The starting design is a nanobody set against a DNA-binding response regulator from Bacillaceae.

Target sequence: MKEILVVEDEAIIRQGLKVLLEQVIGGYQVTEAKSGEEGIALFHQRIPHLIITDIRMGGMNGLTFISKVRQVSESIPVIILSGHSDFEYARTAMRYSITDYLLKPINRVELSETISNIFKEEEKEKAVTSVQFQKILKYIDDHLSHEITLKHIADYVYLNPQYIGQLFKTELNQTYTEYITAERLKRAKQLLKSTSLKVYEVAQLSGYKSPKHFMTVFKQEVGKTPVQYRKSHNI

Starting nanobody: QVQLQESGGGLVQPGGSLRLSCAASGSRFSINIMGWYRQAPGKQRELVAAIGRNGSTMYADSVKGRFTISRDNAKNTVYLQMNSLKPEDTAVYYCTARVYRVAYYYWGQGTQVTVSS

Predicted structure:
């Protein structure tokens, strides 16, 4: 069930949105916040699938709230609710990766269609991201014995290096460097078990230019030297 | 790889009308917000009007009642109907588009609008 955070200081509007999304349209779970401060606290507690926020609110306004959300996530869809007289706020909000906006008073059909389109686009993007990430993994696997930098990966897949770093955190909960190290050691373990290659040859085939560095990393991460590892797994 | 193609600019007398159009192509994702900015010589670029995917509009105070923004989602095209044009509307008009999940706006090349007797 998709979770929607609704940030609106007017209780009638906020409660109306909750009823509309949960009962009339259905299929959503709404978390209410009556202020930007409450909204950001709830956001940190549990990240929603969609945020709907008013721009003009007492205390922390919608712009400040969106700014704080965007410090954590560029990807969460944000819909802004705007009054006719809110042009300057809306103009400024357009600088903060907002997904769409709705003019008050809110039409039920327009809200339903806007949300439905956002989640359709999110599913499409999720499929594209999965394909892109598999290309990144294949590139790393194909070049494991050579130098690999974020720039090398970015040039191959035509993506921003910072975004690639985020993909490793999102998909694998690790850095690209940690991933490469793990894959290189996995290759080294296979070579040690299945061949009679010398340690320096194993290091080279696993992407290490320095056998000394390889032995240090291998012992640190595996808990044994390459020679000790081979002895304990020799078939 | 979104591309924006503007058309409809030109020379017009004060009180006249022009209709700008801008077609977006090359997007794999929905184009959520479209709009028009303008820049007069030596001035900062300013937002004129914007329109959300559902048709919600916003206008700068200087153009309210004279300009109408609209869009055709099937064609990914935004329009600006400019009526009662004044000399101070003279500027290069730029089309913009915000694509789903892209953190920045795409910009057209601009089209010149000149209001002069």
């Amino acid at each position: 069930m998709k979770e929607i955070l609704v940030v609106e200081d007017e209780a009638i509007i906020r409660q109306g949105l909750k009823v509309l999304l949960e009962q009339v349209i259905g299929g959503y779970q709404v978390t209410e916040a009556k202020s930007g401060e409450e909204g950001i606290a709830l956001f940190h507690q549990r990240i929603p699938h969609l945020i709907i926020t008013d721009i003009r609110m007492g205390g922390m306004n919608g712009l400040t709230f969106i700014s704080k959300v965007r410090q954590v996530s560029e990807s969460i869809p944000v819909i802004i609710l705007s009054g006719h007289s809110d042009f300057e706020y809306a103009r400024t909000a357009m600088r903060y990766s907002i997904t769409d906006y709705l003019l008050k008073p809110i039409n039920r059909v327009e809200l339903s269609e806007t949300i439905s389109n956002i989640f359709k686009e999110e599913e499409k993007e999720k499929a594209v991201t999965s394909v892109q990430f598999q290309k990144i993994l294949k590139y790393i696997d194909d070049h494991l014995s050579h130098e690999i930098t974020l720039k090398h990966i970015a040039d191959y897949v035509y993506l921003n290096p910072q975004y690639i770093g985020q993909l490793f955190k999102t998909e694998l909960n690790q850095t690209y460097t940690e991933y490469i190290t793990a894959e290189r050691l996995k290759r080294a373990k296979q070579l040690l078990k299945s061949t009679s290659l010398k340690v320096y040859e194993v290091a080279q085939l696993s992407g290490y230019k320095s056998p000394k560095h390889f032995m240090t990393v291998f012992k640190q991460e595996v808990g044994k030297t390459p020679v000790q590892y081979r002895k304990s797994h020799n078939i | 790889q979104v591309q924006l193609q503007e058309s409809g600019g030109g020379l017009v007398q004060p009180g006249g009308s022009l209709r700008l159009s801008c077609a977006a192509s090359g997007s794999r994702f929905s184009i959520n917000i479209m709009g028009w900015y303008r820049q007069a010589p030596g001035k900062q670029r300013e937002l004129v009007a914007a329109i959300g995917r559902n048709g919600s509009t916003m206008y700068a105070d200087s153009v309210k009642g004279r300009f109408t923004i609209s869009r055709d989602n099937a064609k990914n095209t935004v329009y600006l109907q400019m009526n009662s044009l004044k000399p101070e509307d003279t500027a290069v008009y730029y089309c913009t588009a915000r694509v789903y999940r892209v953190a920045y706006y795409y910009w057209g090349q601009g089209t010149q609008v000149t209001v002069s007797s």

Numbering runs sequentially along each chain, not by an antibody scheme. All structures and changes in binding here are computed, not measured.

The binder's CDR2 lies along the target strand carrying Asp100 and Tyr101, while its Leu47, Met58 and Ala60 cover target Phe87. CDR1 and CDR3 meet the helix bearing target Glu121, Lys124 and Glu125, and both also reach target Met94.

## Variant 1: N32Y and M58I

What follows from an aromatic ring in CDR1 and a branched side chain in CDR2?

Prediction: The modelled interface deteriorates, and the starting design remains the parent sequence. Binder Asn32 hydrogen-bonds to the backbone of target Thr99, and Met58 rests against target Phe87, Ala90 and Tyr101. The variant cannot be placed reliably, so its contacts are unknown and neither mutation can be singled out.

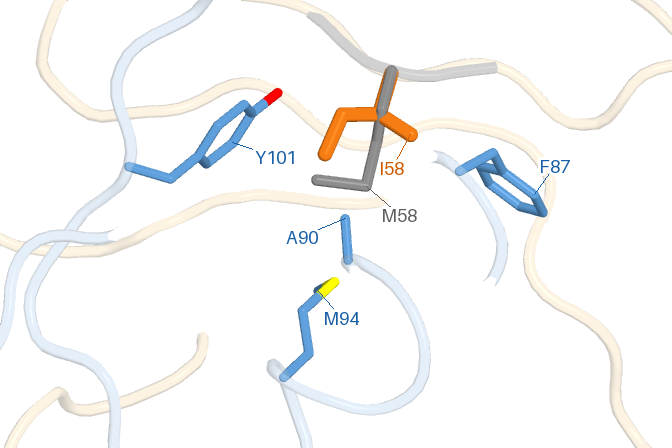
M58I, overlaid on the earlier pose near target Phe87, Ala90, Met94 and Tyr101, with the old side chain gray, the new one orange and target residues blue. The close-ups each come from a single predicted structure, whose polar contacts are dashed; only those that persist from model to model count as bonds in the text.

## Variant 2: R101K and Y105I

How do these two CDR3 substitutions fare?

Prediction: Predicted affinity rises, and both are carried forward. Binder Lys101 keeps arginine's salt bridge to target Glu125 and adds a hydrogen bond to the backbone of target Ser75. Ile105 only grazes target Met94, giving up tyrosine's packing and backbone hydrogen bond there. Binder Arg98 now bonds to that backbone, so the smaller neighbour may make room for it.

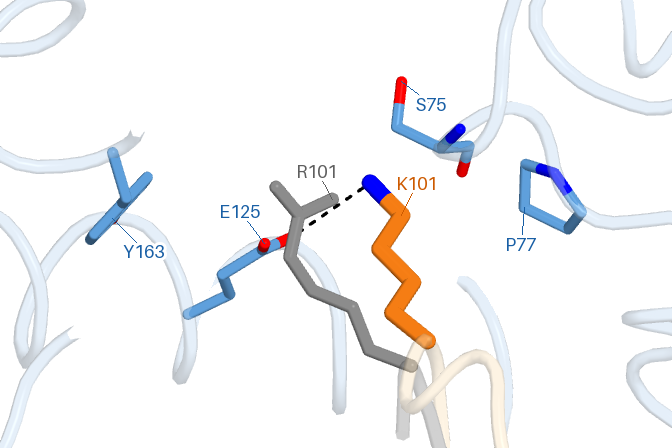
R101K beside target Ser75 and Glu125.

## Variant 3: G52S and T57A

What if CDR2 gains one hydroxyl and loses another?

Prediction: There is a large predicted gain, and this becomes the parent sequence. Binder Gly52 scarcely met the target, whereas Ser52 packs against target Tyr101 and makes a backbone hydrogen bond to it. Position 57 stays peripheral. A better fit along the target strand is plausible, though the mutations are not tested separately.

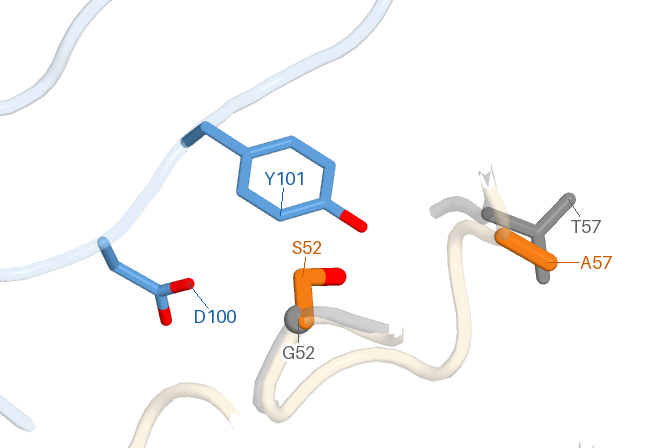
G52S and T57A near target Asp100 and Tyr101.

## Variant 4: I31R

Does a positive charge suit this CDR1 position?

Prediction: Predicted affinity falls sharply. Binder Ile31 had no consistent target contact, while Arg31 lies against target Glu121 and forms a salt bridge with Glu125. However, binder Arg28 and Phe29 both lose hold of target Lys124, and Phe29 also leaves Glu125. The new charge pair appears to cost the loop its seating.

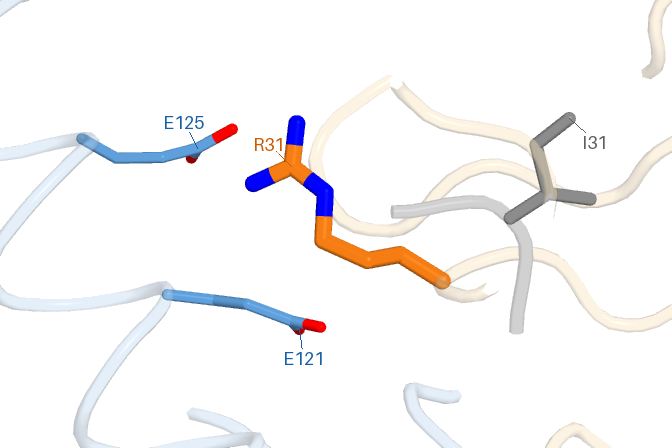
I31R with target Glu121 and Glu125.

## Variant 5: S52F

What does a phenyl ring do in CDR2?

Prediction: The result is a large predicted loss. Binder Phe52 touches target Ala93 and the stretch from Ile98 to Tyr101, but serine's backbone hydrogen bond disappears. The nanobody shifts, breaking CDR1's bonds to target Thr99 and Lys124. The ring is probably too bulky for this closely fitted site.

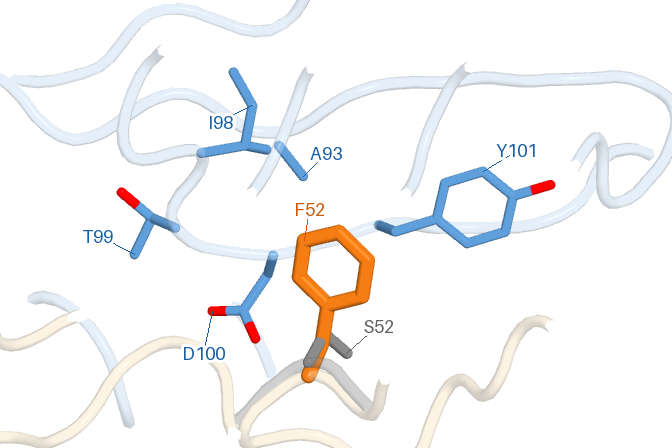
S52F against target Ala93 and Ile98 through Tyr101, with the old binder overlaid on the new pose.

## Variant 6: I51M and R53H

How does the design respond to methionine and histidine in CDR2?

Prediction: Predicted affinity is essentially unchanged, and the parent sequence stays. Either side chain at binder position 51 only brushes target Tyr101. His53 settles against target Asn117, which arginine hardly reached, without evident benefit.

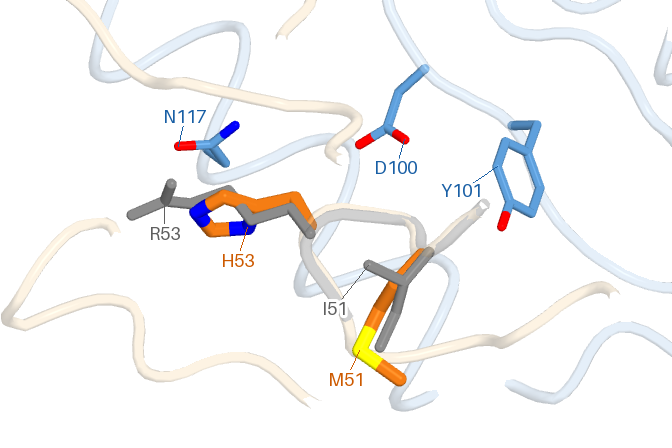
I51M and R53H near target Asp100, Tyr101 and Asn117.

## Variant 7: Y100R

What happens when a CDR3 aromatic becomes positively charged?

Prediction: The modelled interface deteriorates badly. Binder Tyr100 lay against target Glu121 and Glu122, hydrogen-bonding to the latter's backbone. Arg100 instead forms salt bridges with target Glu122 and Glu125 and bonds to the Ser75 backbone. The pose moves, and CDR1 loses its backbone bonds to target Glu121 and Lys124. Ring packing seems more valuable here than matching charge.

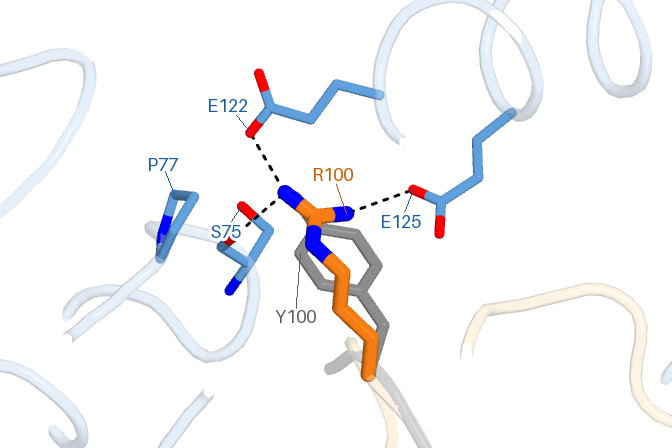
Y100R among target Ser75, Glu122 and Glu125, with the old binder overlaid on the new pose.

## Variant 8: I51V and I105L

How much do conservative swaps in CDR2 and CDR3 matter?

Prediction: Predicted affinity is much lower. Binder Val51 remains marginal to target Tyr101, and Leu105 makes fuller contact with target Met94 than isoleucine did. Elsewhere, binder Phe29, Asn32 and Asn54 lose packing against target Lys124, Asp100 and Glu110, respectively. These contacts do not readily explain so large a drop or show which mutation causes it.

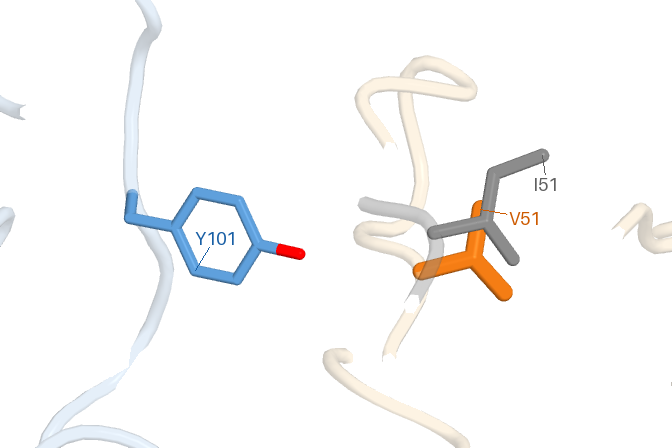
I51V next to target Tyr101.

## Variant 9: N54V

What comes of replacing a CDR2 amide with a small hydrophobic group?

Prediction: Predicted affinity is higher, and Val54 joins the parent sequence. Binder Asn54 packed against target Glu110 alone. Valine also reaches Glu113 on the same helix, while binder Ser56 gains a hydrogen bond to Glu110. Valine may fit against the glutamates' hydrocarbon stems while leaving their charged tips free.

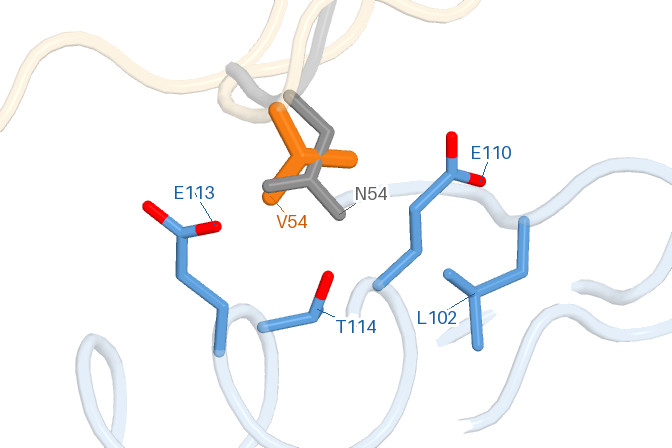
N54V beside target Leu102, Glu110, Glu113 and Thr114.

## Variant 10: K101R

What does restoring this CDR3 arginine do?

Prediction: Predicted affinity holds steady, so lysine stays. Both side chains touch target Ser75 and form the salt bridge with target Glu125. Their equivalence suggests that Y105I drove the gain in variant 2, although the surrounding sequence has since changed.

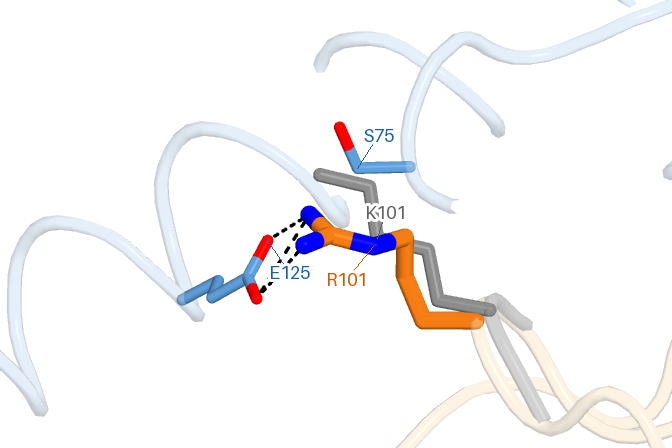
K101R with target Ser75 and Glu125.

## Variant 11: I33Y

How does a larger, aromatic residue fare at this CDR1 site?

Prediction: This brings a predicted loss. Binder Ile33 sits against target Met94, Ile98, Asp100 and Tyr101, and tyrosine adds Thr99. However, binder Arg98 loses its contact with target Ile98 and its bond to the Tyr96 backbone, and binder Ser56 releases target Glu110. The ring may crowd an already filled site.

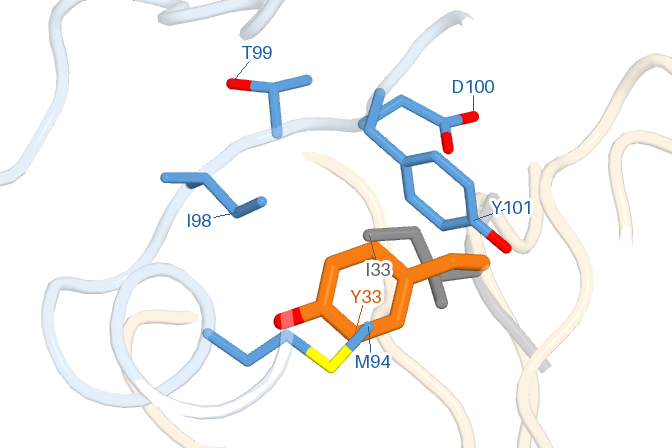
I33Y against target Met94 and Ile98 through Tyr101.

## Variant 12: S52G and R98L

What if glycine returns to CDR2 and leucine enters CDR3?

Prediction: Predicted affinity falls. Binder Gly52 lacks serine's packing and backbone bond with target Tyr101. Leu98 touches target Met94 but cannot reproduce arginine's hydrogen bonds to the backbone of target Met94 and Tyr96. Either loss could account for the decline.

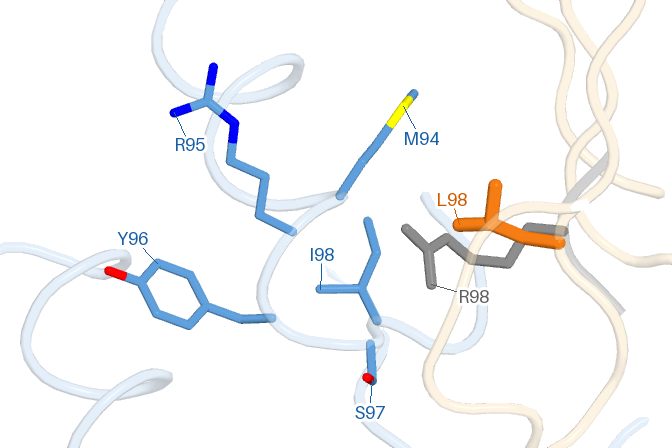
R98L near target Met94 through Ile98.

## Variant 13: Y59L

What is the effect of trading a CDR2 tyrosine for leucine?

Prediction: The modelled interface is about as good as before, and Tyr59 is retained. Both side chains merely skim target Phe87, which probably explains the indifference.

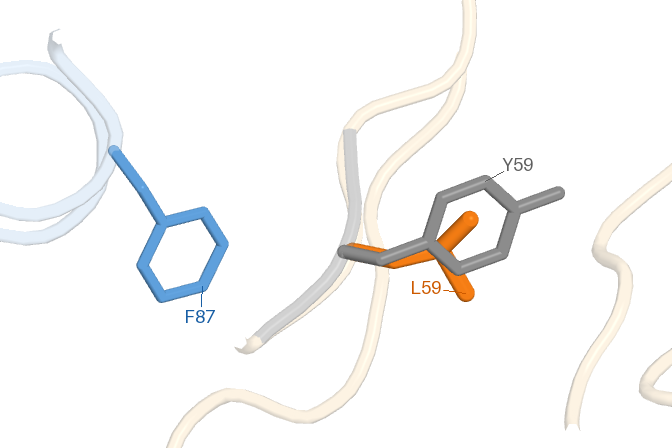
Y59L near target Phe87.

## Variant 14: S30D and Y100F

What results from adding an acid to CDR1 and removing a hydroxyl from CDR3?

Prediction: Predicted affinity stays level, and neither mutation is kept. Binder Asp30 preserves the backbone bond to target Glu121 but brings like charges together. Phe100 loses tyrosine's hydrogen bond while packing against target Glu121, Glu122 and Glu125, and binder Lys101 gains a salt bridge with Glu122. Gains and losses may cancel.

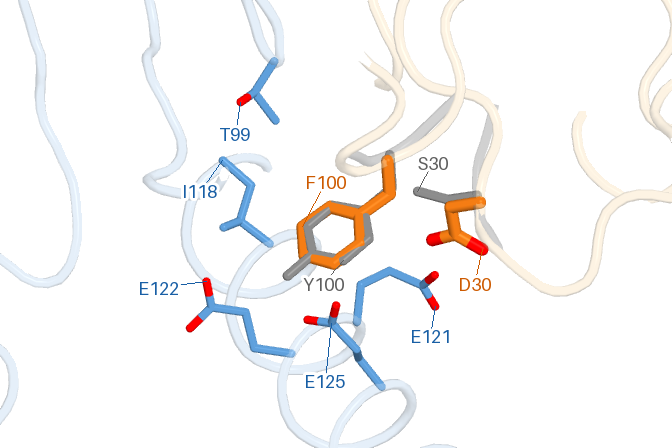
S30D and Y100F near target Glu121, Glu122 and Glu125.

## What this target wants

The best design is variant 9, carrying G52S, N54V, T57A, R101K and Y105I. Its interface is confidently modelled, and its predicted affinity is far above that of the starting design.

Final sequence: QVQLQESGGGLVQPGGSLRLSCAASGSRFSINIMGWYRQAPGKQRELVAAISRVGSAMYADSVKGRFTISRDNAKNTVYLQMNSLKPEDTAVYYCTARVYKVAYIYWGQGTQVTVSS

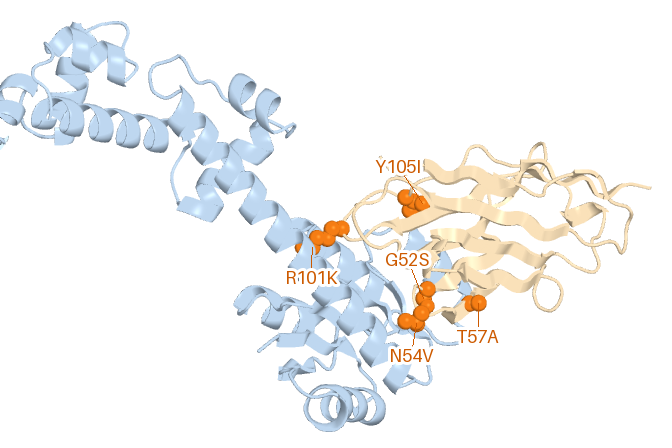
The whole final complex, with the target pale blue, the binder pale orange and side chains that differ from the start shown as orange spheres.

The predictions favor a CDR2 that follows the target strand at Asp100 and Tyr101 through backbone hydrogen bonds. They prefer a small serine at binder position 52, introduced alongside Ala57, and a compact hydrophobic valine at 54. Binder Leu47, Met58 and Ala60 supply nonpolar cover for target Phe87, while Ile33 suits the site beside target Met94 better than tyrosine.

In CDR3, the favored pattern is arginine at 98 to bond with the target backbone, an aromatic at 100, either lysine or arginine at 101 facing target Glu125, and probably isoleucine at 105. CDR1's Arg28, Phe29 and Ser30 should stay seated along target Glu121, Lys124 and Glu125.

The predictions argue against bulky rings at binder positions 33 and 52, arginine at 31 or 100, and the pairs N32Y with M58I, I51V with I105L, and S52G with R98L. On this surface, an extra contact or salt bridge is not expected to help if it displaces existing packing and backbone bonds.